The target is an anti-anti-sigma regulatory factor from Rhizomicrobium, or possibly one domain of it: MDEQVTLPPVADLTEAGPLKDRFLQAISSGTSLTVDASAVQRVSSPCLQVLVAGKQSFAKAGGASLTITDPSEAFRETASVLGLLDALELGK

The starting binder is a nanobody (VHH): QVQLQESGGGLVQAGGSLRLSCAASGSISSIDIMGWYRQAPGKQRELVAHSLSNGKTHYADSVKGRFTISRDNAKNTVYLQMNSLKPEDTAVYYCNAFILGPNFSLNVYWGQGTQVTVSS

Residues are numbered sequentially along each chain, not by an antibody scheme. All structures and binding effects here come from computation, and none has been checked by experiment.

The site is helical. The binder's CDR3 covers a largely hydrophobic patch: Leu100 rests on target Lys20, Phe23 and Leu24, Phe104 reaches Ala16, Leu19, Lys20, Phe23 and Val50, and Phe98 meets Ile27. Binder Leu106 and Val108 lie along target Ser57, Lys60 and Ala61. CDR1 and CDR2 cover the target's Leu24, Ile27, Ser28 and Ser29, with binder His50 hydrogen-bonding to the Ser28 backbone. Every swap is made in the binder, starting from the incumbent, the best design so far.

## Variant 1: positions 32, 98 and 100

With Asp32→Glu, Phe98→Ile and Leu100→Gly, the design ranks far lower. No reliable binding arrangement emerges, so only the old contacts offer clues. Glycine removes the side chain covering target Lys20, Phe23 and Leu24, a plausible cost, though the other swaps may contribute.

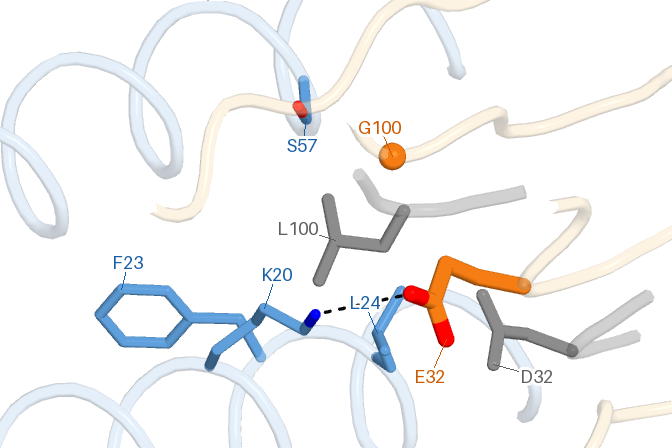
Leu100→Gly and Asp32→Glu near target Lys20, Phe23 and Leu24, with old side chains in gray, new ones in orange and target residues in blue. Dashes in these pictures mark polar contacts in a single prediction; the text goes by what most predictions agree on, which may be fewer bonds.

## Variant 2: position 106

Leu106→Phe alone makes predicted affinity fall sharply and leaves the complex uncertain. The leucine sits against target Ser57 and Ala61 while its backbone hydrogen-bonds to Ser57 and Lys60. A rigid ring may be too bulky for a backbone held so close.

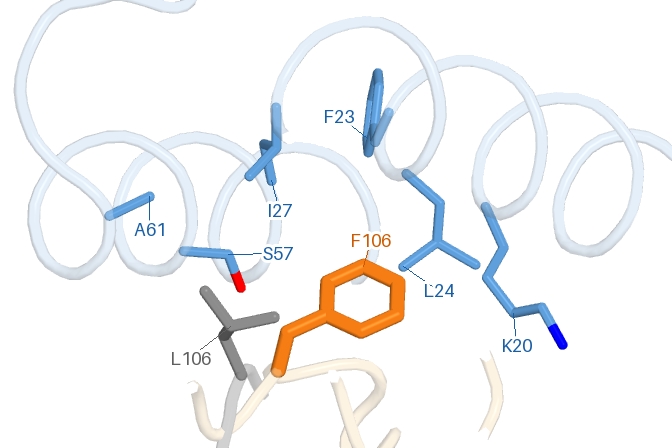
Leu106→Phe among target Ile27, Ser57 and Ala61.

## Variant 3: positions 52, 98 and 100

Leu52→Val, Phe98→Leu and Leu100→Tyr together rank far lower, without a dependable model of the complex. The first two shrink side chains touching target Leu24, Ser28 and Ile27, and the third puts a large ring beside Phe23. Any of them could spoil the fit.

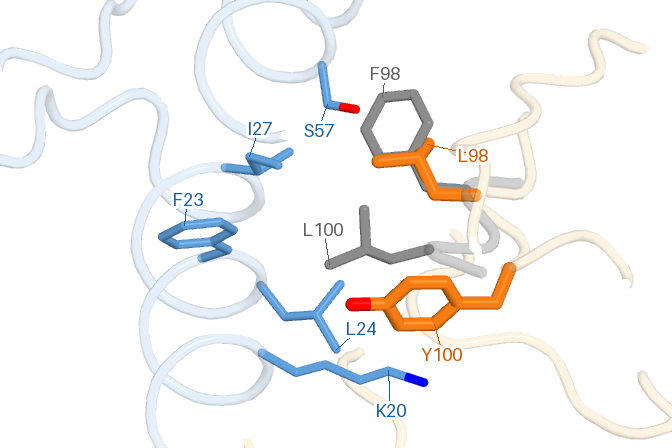
Leu100→Tyr and Phe98→Leu, superimposed on the earlier complex near target Phe23, Leu24 and Ile27.

## Variant 4: positions 98, 104 and 106

After Phe98→Arg, Phe104→Ser and Leu106→Val, predicted affinity falls steeply and the binder's placement is unclear. Arginine brings charge toward target Ile27, serine is too small to cover Leu19, Phe23 and Val50, and valine shortens the reach toward Ala61. Lost hydrophobic contact is a likely cause.

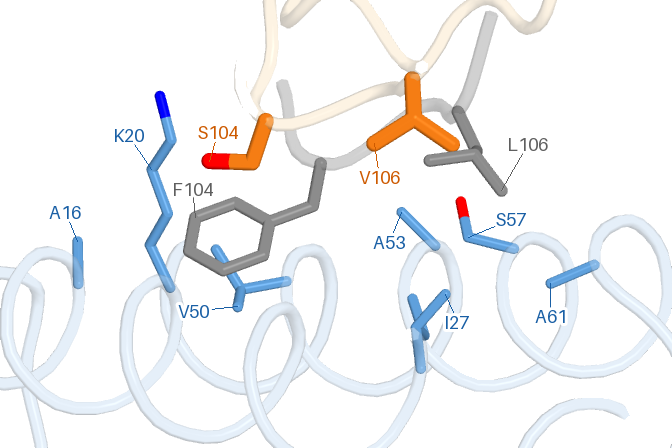
Phe104→Ser and Leu106→Val, overlaid on the earlier complex beside target Val50, Ser57 and Ala61.

## Variant 5: positions 53 and 98

Pairing Ser53→Arg with Phe98→Leu ranks far lower and yields no trustworthy complex. Binder Ser53 has no consistent contact to lose, whereas Phe98 leans on target Ile27. That casts suspicion on losing the ring, without clearing the arginine.

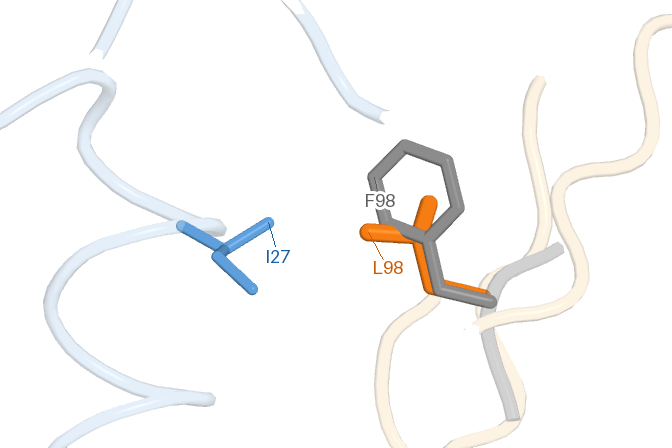
Phe98→Leu beside target Ile27.

## Variant 6: positions 52 and 106

Predicted affinity falls a long way with Leu52→Phe and Leu106→Thr, and the binding geometry is unresolved. Phenylalanine may crowd target Leu24 and Ser28, while the shorter, more polar threonine may cover Ala61 poorly.

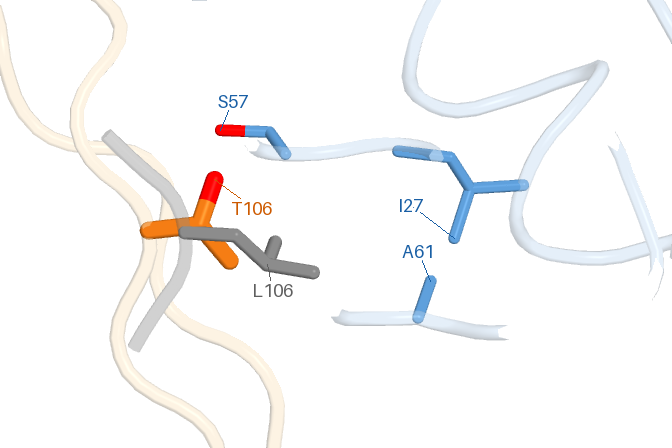
Leu106→Thr, superimposed on the earlier complex near target Ile27, Ser57 and Ala61.

## Variant 7: position 53

Ser53→Ile ranks higher and becomes the incumbent. Neither side chain touches the target consistently, so the contacts do not explain the gain. An effect on the shape of CDR2 is one possibility.

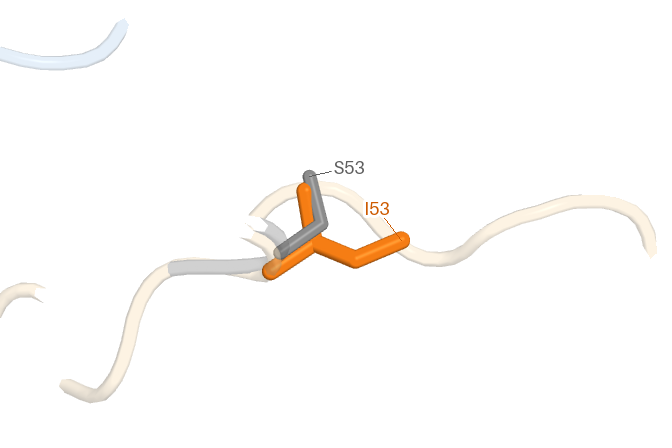
Ser53→Ile, with no target residue near enough to be drawn.

## Variant 8: positions 32 and 105

Asp32→Ser with Ser105→Met ranks far below the incumbent, its placement uncertain. In the incumbent, binder Asp32 touches target Leu24 and forms a salt bridge with Lys20, which serine cannot make. Binder Ser105 only grazes target Ala53 and Ser57, and methionine may not fit there.

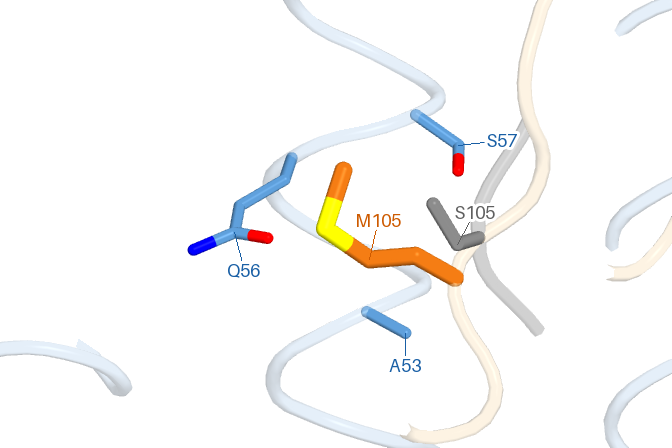
Ser105→Met near target Ala53, Gln56 and Ser57.

## Variant 9: positions 33 and 106

Ile33→Thr and Leu106→Gln bring a large fall in predicted affinity, with no settled complex. Binder Ile33 lies against target Leu24 and Ser28, and Leu106 against Ile27, Ser57 and Ala61. Both swaps put polar groups on partly nonpolar surfaces, probably shedding water without finding hydrogen-bond partners.

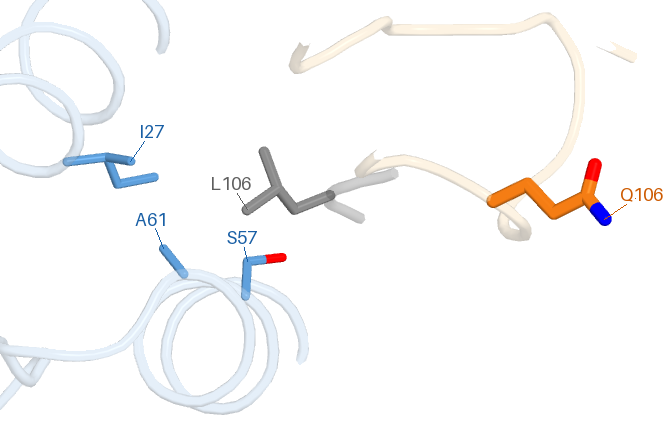
Leu106→Gln, overlaid on the earlier complex beside target Ile27, Ser57 and Ala61.

## Variant 10: positions 100 and 108

With Leu100→Met and Val108→Ile, predicted affinity rises, and both swaps carry forward. Binder Met100 keeps the contacts with target Lys20, Phe23 and Leu24 and the backbone hydrogen bond to Lys20. Binder Ile108 still rests on target Lys60, and binder Leu52 gains a contact with target Gln25. Flexible methionine and larger isoleucine may fill the same spaces more snugly, but their effects cannot be separated.

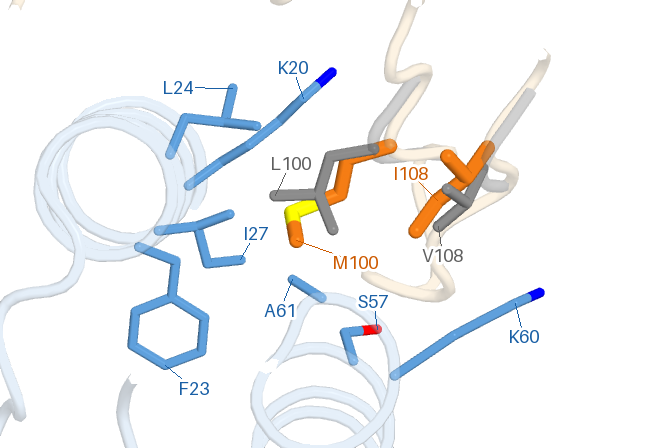
Leu100→Met and Val108→Ile with target Lys20, Phe23, Leu24 and Lys60.

## Variant 11: positions 52, 101 and 104

The combination of Leu52→Gly, Gly101→Arg and Phe104→Leu ranks higher and takes over as incumbent. Binder Leu104 retains the ring's contacts with target Leu19, Lys20, Phe23 and Val50, plus the backbone hydrogen bond to Ser57. Binder Arg101, like the glycine before it, only brushes target Lys20.

Binder position 52 loses target Gln25 and now merely skims Ser28, but neighboring Ile53 comes to rest on target Asp21, Leu24 and Gln25. Removing the leucine may let CDR2 settle closer, although no swap can be credited alone.

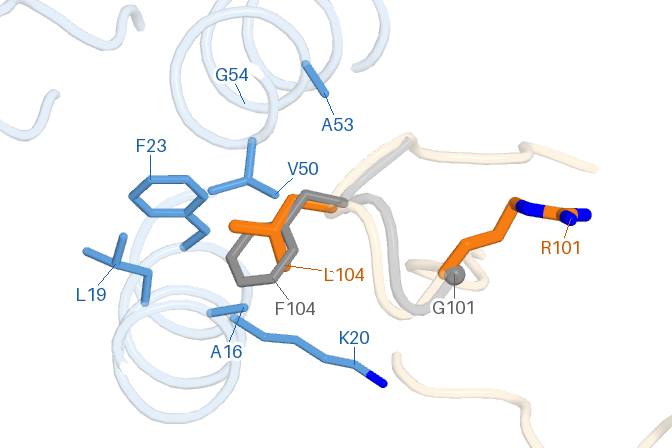
Phe104→Leu and Gly101→Arg near target Leu19, Lys20, Phe23 and Val50.

## Variant 12: positions 104 and 105

Leu104→Ile plus Ser105→Thr ranks far lower. Binder Ile104 keeps target Lys20, Phe23, Val50 and the hydrogen bond to Ser57, but trades Leu19 for Ala53. Binder Thr105 grazes target Ala53 and Ser57 as serine does. The shift suggests that a side chain branching next to the backbone reaches less well into this pocket, though threonine may share the blame.

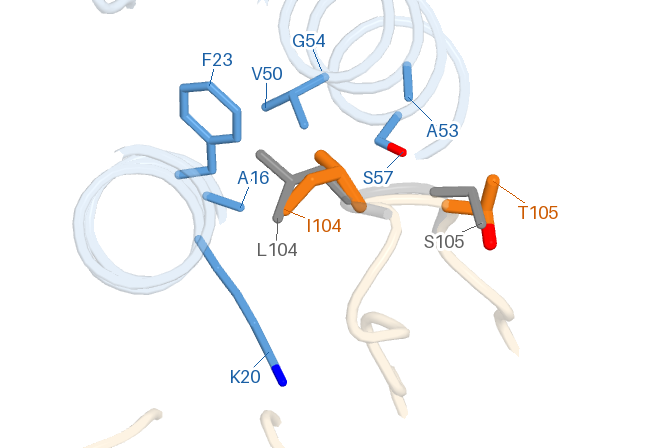
Leu104→Ile and Ser105→Thr beside target Phe23, Val50, Ala53 and Ser57.

## Variant 13: positions 56 and 106

Predicted affinity falls heavily with Lys56→Glu and Leu106→Phe, and no convincing complex forms. Binder Lys56 makes no lasting target contact. Phenylalanine beside target Ser57 and Ala61 was costly alone in variant 2, making it the likelier cause.

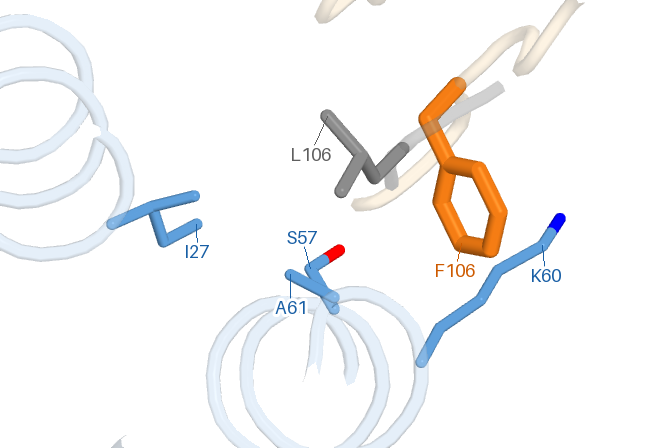
Leu106→Phe, superimposed on the earlier complex near target Ser57, Lys60 and Ala61.

## Variant 14: positions 32, 56 and 100

Asp32→Glu, Lys56→Ser and Met100→Glu leave the design ranked far lower, with its orientation in doubt. Glutamate at binder position 100 might seem to suit target Lys20, but it replaces methionine's contact with Phe23 and Leu24 with a charge. That probably hurts, though it is not tested alone.

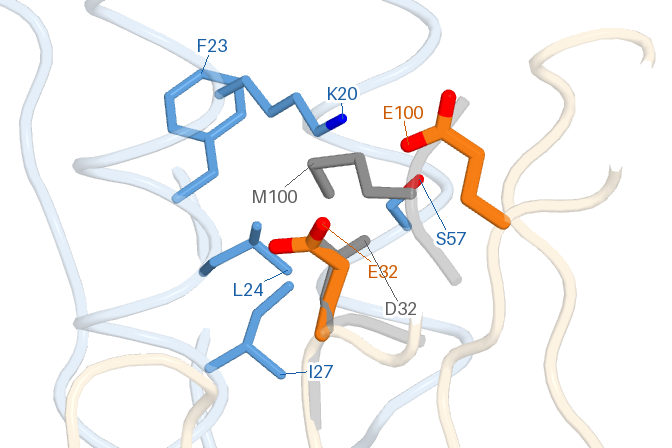
Met100→Glu and Asp32→Glu, overlaid on the earlier complex near target Lys20, Phe23 and Leu24.

## Variant 15: positions 33, 51 and 105

A variant carrying Ile33→Asn, Ser51→Asn and Ser105→Tyr ranks far lower and cannot be placed reliably. Binder position 33 again turns polar against target Leu24. The two serines only skim the target, at Ser28 and at Ala53 and Ser57 respectively, and larger replacements may lack room.

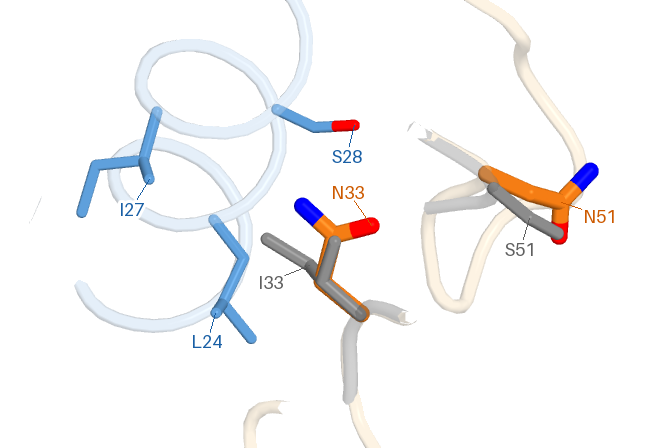
Ile33→Asn and Ser51→Asn, superimposed on the earlier complex beside target Leu24, Ile27 and Ser28.

## Variant 16: positions 56 and 104

Under Lys56→Tyr and Leu104→Val, predicted affinity falls sharply and the complex is poorly defined. Valine is shorter than leucine and branches early, so it may fall short of target Leu19, as isoleucine does. The tyrosine's effect is unknown.

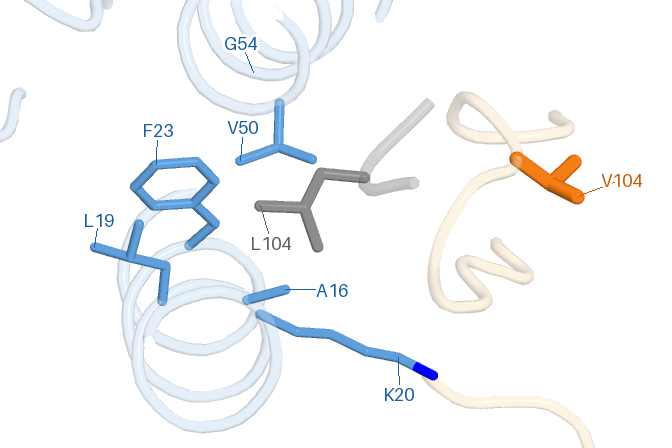
Leu104→Val, overlaid on the earlier complex among target Leu19, Phe23 and Val50.

## Variant 17: positions 33, 51 and 104

Ile33→Asp, Ser51→Pro and Leu104→Ile rank far lower, without a credible binding arrangement. Aspartate puts charge against target Leu24, proline may distort the start of CDR2, and isoleucine repeats the swap that loses target Leu19 in variant 12.

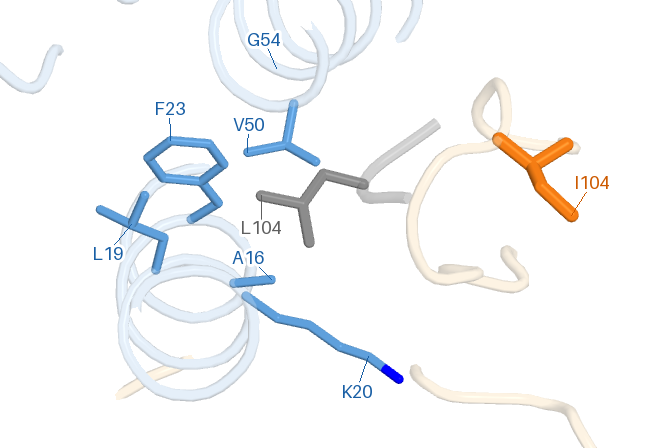
Leu104→Ile, superimposed on the earlier complex among target Leu19, Phe23 and Val50.

## Variant 18: positions 98 and 106

Phe98→Tyr with Leu106→Tyr produces a steep fall in predicted affinity and an uncertain complex. Binder Phe98 touches target Ile27 and Ala61, where an added hydroxyl may lack a partner. Tyrosine at binder position 106 probably crowds the target, as inferred for phenylalanine.

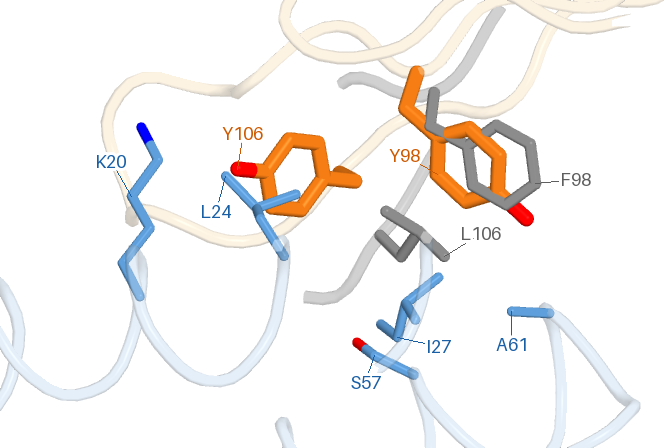
Leu106→Tyr and Phe98→Tyr, overlaid on the earlier complex near target Ile27, Ser57 and Ala61.

## The resulting design

The best overall is variant 11, which carries Leu52→Gly, Ser53→Ile, Leu100→Met, Gly101→Arg, Phe104→Leu and Val108→Ile. It ranks far higher than the start, and its interface is predicted with confidence.

Its sequence is: QVQLQESGGGLVQAGGSLRLSCAASGSISSIDIMGWYRQAPGKQRELVAHSGINGKTHYADSVKGRFTISRDNAKNTVYLQMNSLKPEDTAVYYCNAFIMRPNLSLNIYWGQGTQVTVSS

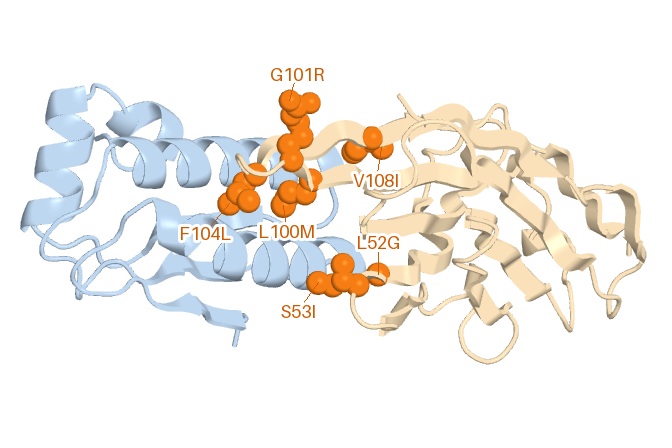
The whole final complex, with the target in pale blue, the binder in pale orange and side chains that differ from the start as orange spheres.

## What this target wants

The predictions favor closely fitted hydrophobic side chains on a CDR3 held by backbone hydrogen bonds to target Lys20, Ser57 and Lys60. Binder position 100 suits methionine or leucine over target Phe23 and Leu24. Position 104 suits leucine or phenylalanine, both of which reach target Leu19. Leu106 and Phe98 are best kept, since every variant replacing either ranks far lower, and Ile108 fits along target Lys60.

Elsewhere on the binder, the models favor Asp32 and Ile33 against target Leu24, His50 on Ser28 and His58 on Ser29. They also favor Gly52 beside Ile53, which covers target Asp21, Leu24 and Gln25.

The predictions argue against rings at binder position 106, small or early-branching side chains at 104, polar or charged ones at 33, 100 and 106, and added bulk at 105. Only phenylalanine at 106 is shown to be costly alone, and the other cautions are inferred from combined swaps.